The starting design is a helical minibinder of 71 residues that lays its first helix across a mostly helical surface of its target, a DUF1652 domain-containing protein from Gammaproteobacteria. All structures and binding outcomes here are computational predictions, with no measurement behind them.

Target sequence: MFLSPLEIQNIIEQSFLPAVCTCSMEADQSLTIRVCDCMTGKVDLVATHIPVWTLDSPHAIASLVADMRLEIEAHKGVHPTFYS

Starting design: SSPAVIKALIYVRVYLALGQEMAFKYLEVIKKGVTKEEMEELNRLKVKAVLTGDFRRLREYIEKLAKEKAQ

Here is the predicted structure of the unmutated complex.
Amino acid sequence: MFLSPLEIQNIIEQSFLPAVCTCSMEADQSLTIRVCDCMTGKVDLVATHIPVWTLDSPHAIASLVADMRLEIEAHKGVHPTFYS
Amino acid sequence: SSPAVIKALIYVRVYLALGQEMAFKYLEVIKKGVTKEEMEELNRLKVKAVLTGDFRRLREYIEKLAKEKAQ
Repeated sequence: MFLSPLEIQNIIEQSFLPAVCTCSMEADQSLTIRVCDCMTGKVDLVATHIPVWTLDSPHAIASLVADMRLEIEAHKGVHPTFYS
Repeated sequence: SSPAVIKALIYVRVYLALGQEMAFKYLEVIKKGVTKEEMEELNRLKVKAVLTGDFRRLREYIEKLAKEKAQ
């Protein structure tokens, strides 16, 4: 299975719904991922310098998203249940 | 969107719902080999779990296969 950089960006953005996620690619082909709370509009996390070529499988993408969600929850001081 | 994107989205949703430990168990089950029937059931359960939001049956089936193939 082969995913284009645009498809990878779309998957990441959709994976954070209902939070607003903007995933943009930099000139060095790294991603900058900004996740905003849909209720407050506050930026919950900005992840930078993520090499797009490392996101070459659905598993790699899922692992990144899961790690980012854990980091967001840690910053909020609340430990939510991870999809159960 | 393309079939590859849809499959990737389903995988990501399943991974986020089941957690890293179960995702690794799933990958190990696939690596050890599954029959066509087992793969069809896994795919059906993944889609159903995403559509209903209920991941219990999928989790239970992955656990069953992992035990069967660990012998």

Near the beginning of the binder's helix 1, A4 touches target M1, V5 meets target E7 and I11, A8 rests on target P58, and L9 lies against target I11 and Q14. Further along, Y11 covers target P58, H59 and A62 and hydrogen-bonds to the histidine, while V12 also meets target A62. Y15 spans target H59, A62, S63 and A66, and L16 reaches target V65, A66 and R69. From helix 2, L27 leans on target H59.

Each trial mutates the template, the best design so far, and is compared with it. Residues belong to the binder unless marked as the target's.

Trial 1 makes Y15W+L16V, and predicted binding is weaker. These neighbours flank target A66 in the template, but the variant cannot be placed reliably. Tryptophan may be too bulky or valine too short, and the pair does not tell us which matters.

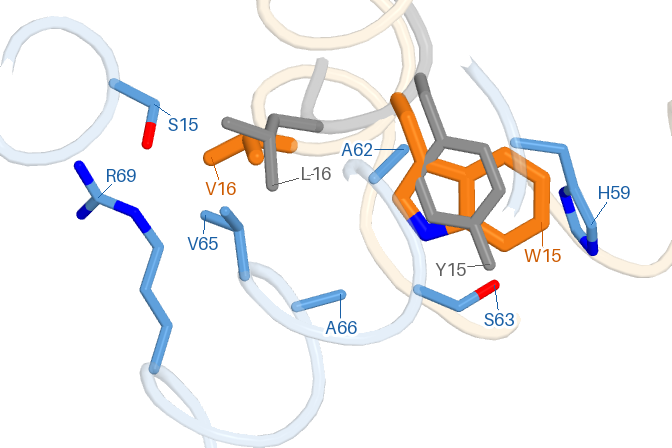
Y15W+L16V near target H59, A62, A66 and R69, with old side chains in gray, new ones in orange and target residues in blue. These views use one predicted model apiece and draw its polar contacts as dashes; the discussion ignores those that don't recur across predictions.

Trial 2, R57E, ranks lower. R57 sits on helix 4 with no stable target contact, and the variant's pose is uncertain, so contacts do not explain the cost of reversing this charge.

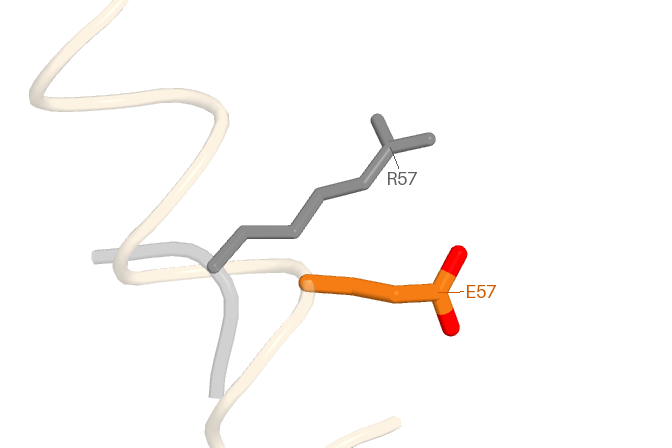
R57E, with no target residue near enough to draw.

In trial 3, V5R+A17G gives a predicted loss. No dependable pose emerges. Arginine might pair with target E7, but it replaces a compact hydrophobic partner for target I11. A17 has no lasting target contact, though glycine there could loosen helix 1.

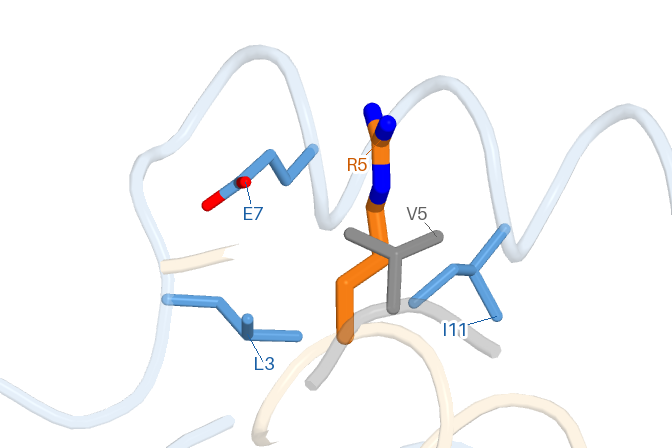
V5R beside target L3, E7 and I11.

Trial 4 introduces A8T+Q20K, and predicted affinity is much higher. Where alanine met only target P58, threonine also reaches target L3 and I11, plausibly filling spare room among these nonpolar side chains. Position 20, on helix 2, makes no steady contact before or after. Elsewhere, F24 settles against target H59, and R13 hydrogen-bonds to the backbone of target Q14, although it also nears the like charge of target R69. The contacts point toward T8, but neither mutation is tested alone. Both enter the template.

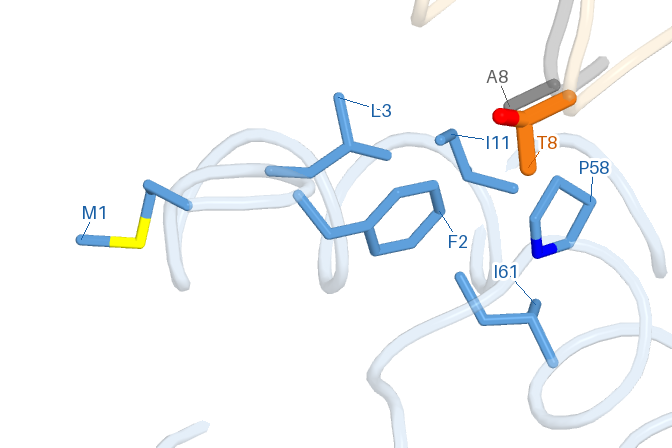
A8T among target L3, I11, P58 and I61.

With S2D+Y11R in trial 5, predicted binding is much weaker. S2 only grazes target E7, whereas Y11 supplies both ring packing and a hydrogen bond at target H59. Losing the tyrosine seems the likelier cause, though the variant's placement is too uncertain to show it.

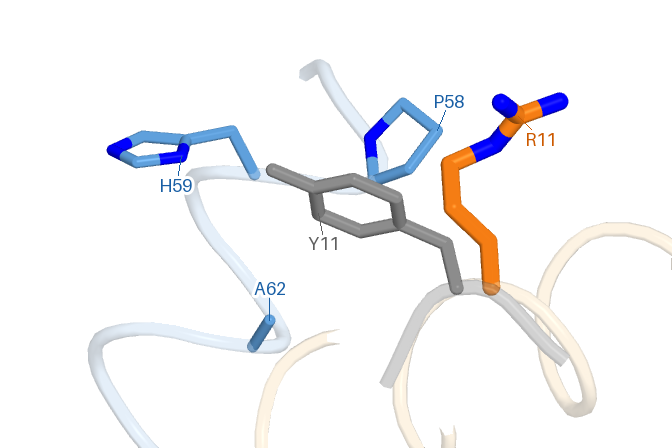
Y11R laid onto the template's pose, beside target P58, H59 and A62.

Trial 6 makes Y11G alone and ranks far lower. Glycine keeps just a faint touch on target P58. T8 and V12 pick up contacts, but R13 loses its hydrogen bond and Y15 leaves target S63. The tyrosine appears to anchor the helix, which flexible glycine may also destabilize.

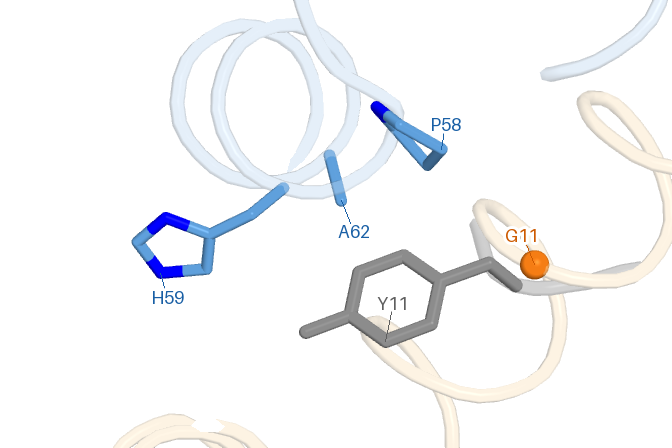
Y11G with target P58, H59 and A62.

Trial 7, L9F+L16H, brings a large predicted loss. The leucines, one at target I11 and Q14 and the other at target V65, A66 and R69, both become rings, and no clear binding mode remains. Phenylalanine may crowd its site, and polar histidine may suit the valine and alanine poorly.

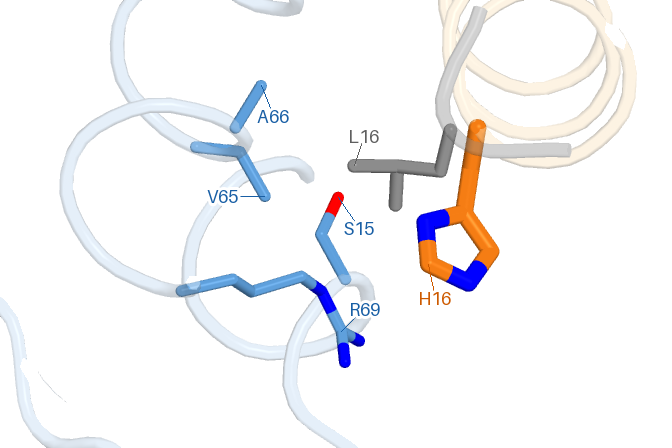
L16H near target V65, A66 and R69.

For V5K+Y15L in trial 8, predicted affinity is much lower. Lysine puts a charge where valine met target I11, and leucine removes a ring spanning four target residues. Either could hurt, but there is no trustworthy pose to inspect.

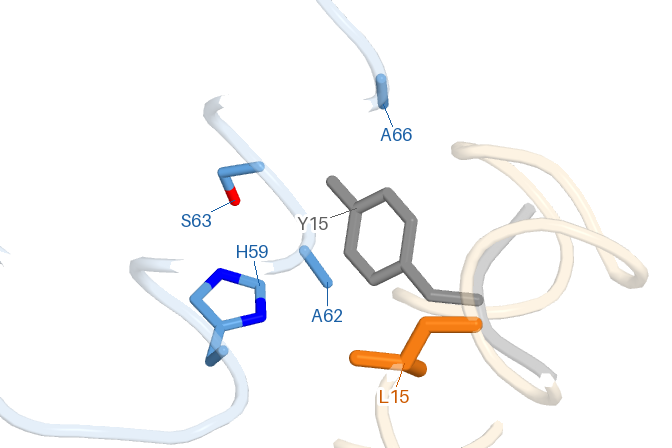
Y15L beside target H59, A62, S63 and A66.

Trial 9 combines R13Q+L16F and ranks far below the template. Glutamine removes the charge near target R69, yet may be too short to keep the hydrogen bond to target Q14. Phenylalanine may fit leucine's space badly. Both ideas are tentative because the variant's pose is unresolved.

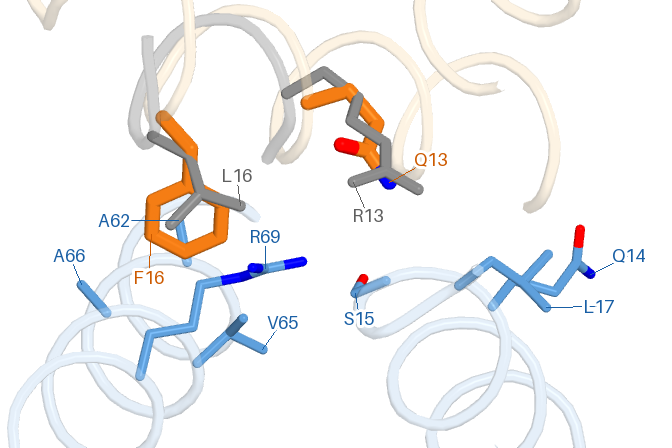
R13Q+L16F near target Q14, V65, A66 and R69.

In trial 10, F24E makes predicted binding stronger. The phenylalanine on helix 2 lay against target H59, which glutamate only brushes. An acidic group may be a better neighbour for histidine, or better suited to a partly exposed edge, but no new bond accounts for the gain. E24 is carried forward.

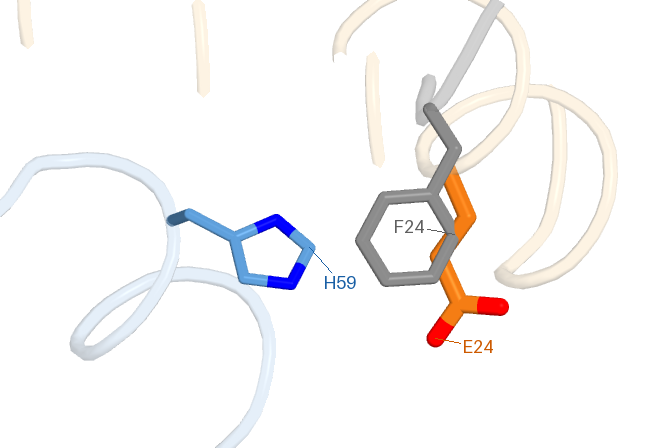
F24E beside target H59.

Trial 11 tests Y15Q+L16I, with a large predicted loss. Isoleucine keeps all of leucine's partners, whereas glutamine retains only target A62, and L27 loses target H59. This suggests that the missing ring matters more, although the altered branching at position 16 could contribute.

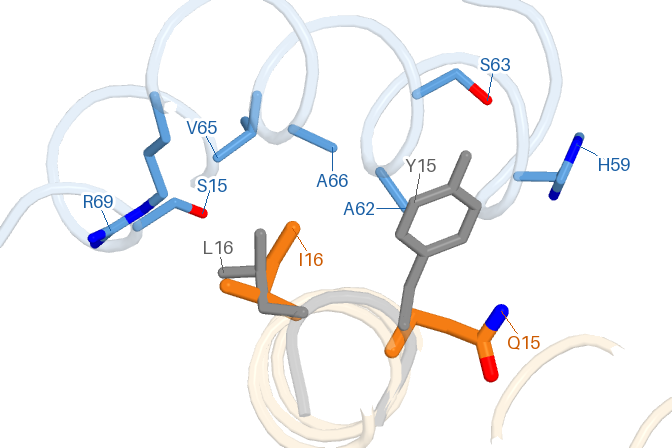
Y15Q+L16I near target H59, A62, V65, A66 and R69.

T8W, in trial 12, lowers predicted affinity. Tryptophan keeps threonine's partners and adds target D56, S57 and I61, and V12 also reaches target I61, but L9 comes off target I11. The large ring probably disturbs how the helix sits, so touching more residues need not mean fitting better.

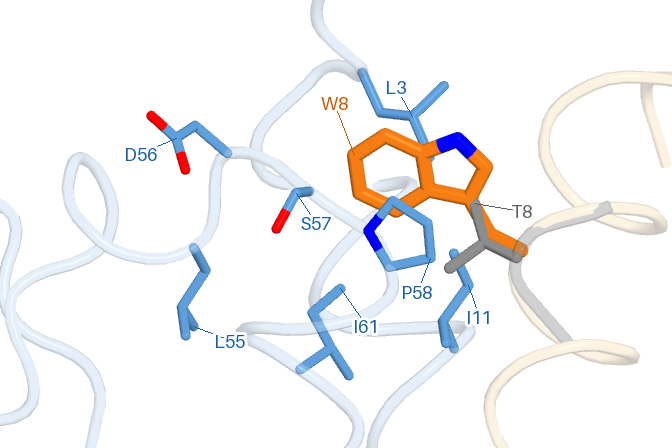
T8W among target L3, I11, D56, S57, P58 and I61.

Trial 13 isolates Y15L, and predicted binding is far weaker. Leucine holds target H59 and A62 and gains target P58, but gives up target S63 and A66. T8 and V12 add contacts, while L9 loses target I11, Y11 loses target A62 and L16 loses target R69. Hydrophobicity alone seems insufficient here, and tyrosine's length and flat face may keep the whole helix seated.

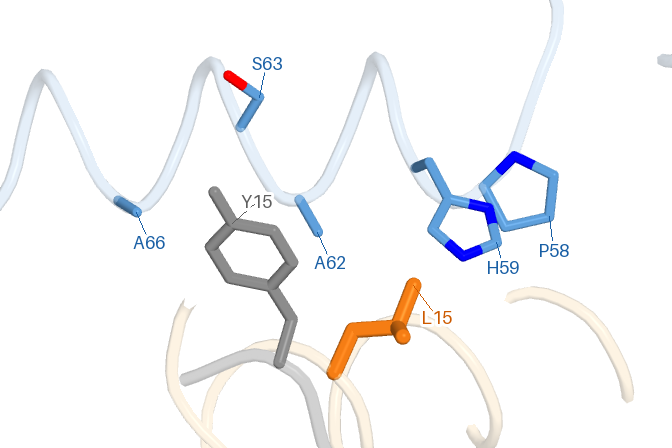
Y15L with target P58, H59, A62, S63 and A66.

Trial 14, V12A+Y15E, ranks much lower. Both original residues cover target A62, and the variant finds no convincing pose. Shrinking one and charging the other would be expected to strip nonpolar cover from that alanine.

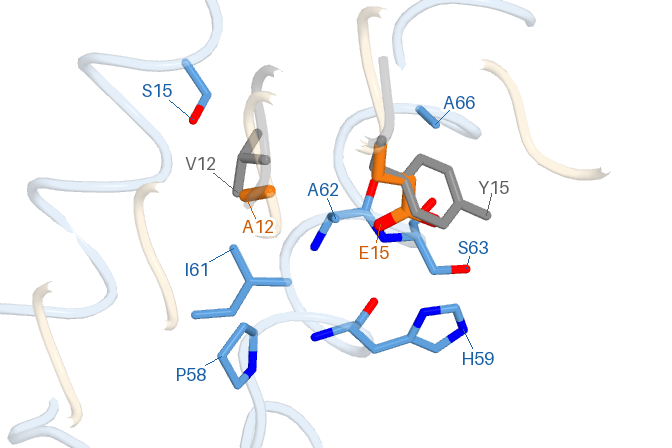
V12A+Y15E laid onto the template's pose, near target H59, A62, S63 and A66.

In trial 15, V5A+E24W produces a large predicted loss. Alanine only skims target L3, E7 and I11, while tryptophan restores aromatic packing against target H59. Thinner packing at position 5 is a plausible cost, and trial 10 suggests that trading glutamate back for a ring is another.

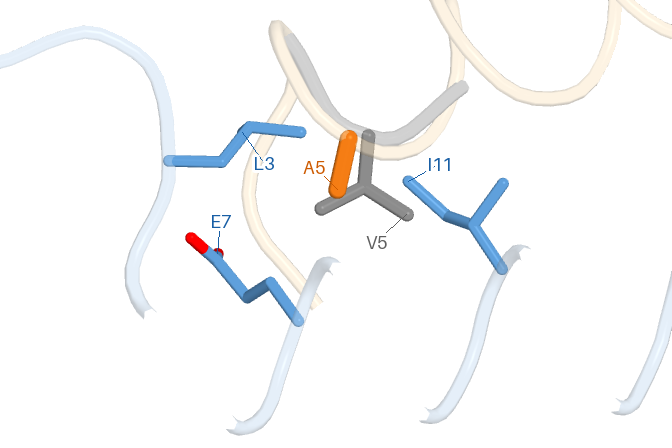
V5A beside target L3, E7 and I11.

Trial 16 makes S2K+K7A, and predicted affinity is higher. Position 2 still just grazes target E7, and position 7 has no steady contact in either form. Around them, the backbone of S1 gains a hydrogen bond to target E7, A4 regains target M1 and V12 reaches target V65, while Y11's hydrogen bond and L27's contact with target H59 disappear. Lysine may favor the nearby acid and alanine may steady the helix, but their effects cannot be separated. Both are kept.

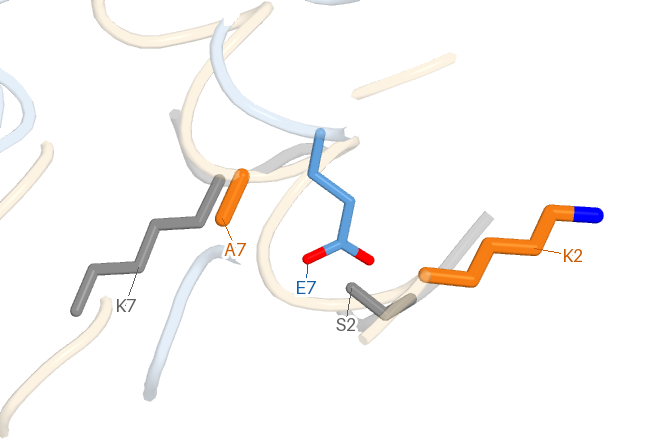
S2K+K7A with target E7.

The best design overall carries S2K+K7A+A8T+Q20K+F24E. It ranks far higher than the start, and its interface is modelled with confidence.

Final design: SKPAVIATLIYVRVYLALGKEMAEKYLEVIKKGVTKEEMEELNRLKVKAVLTGDFRRLREYIEKLAKEKAQ

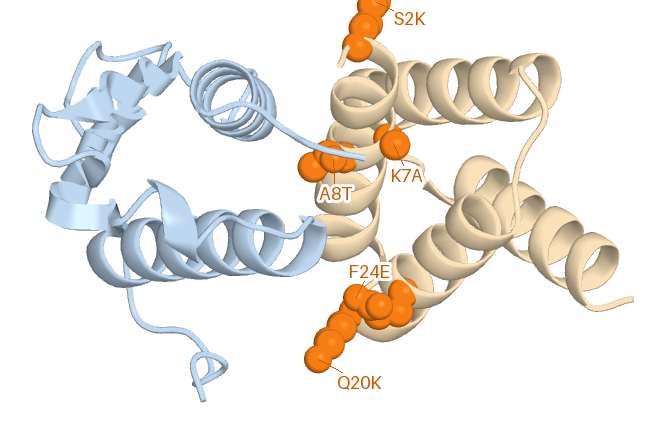
The final complex, with the target in pale blue, the binder in pale orange and side chains that differ from the start as orange spheres.

Against this target, the predictions favor a helix with two tyrosines and closely fitted smaller side chains around them. Y11 and Y15 cover the surface around target H59 and A62 and have the firmest support, since a lone replacement of either causes a large predicted loss. Position 8 suits a modest side chain such as threonine, rather than tryptophan, against target L3, I11 and P58. Aliphatic V5 and L9 cover target I11, while V12 and L16 follow the target helix from A62 to R69, though evidence for these four comes only from paired mutations.

At the edges, the favored design has hydrogen bonds from the S1 backbone to target E7 and from R13 to the backbone of target Q14 and L17. K20 ends up against target H59, and glutamate is preferred to phenylalanine at nearby position 24. The predictions argue against removing either tyrosine ring, putting charges into the packed face of helix 1, overfilling position 8, or reversing the charge of R57, even though it lies outside the interface.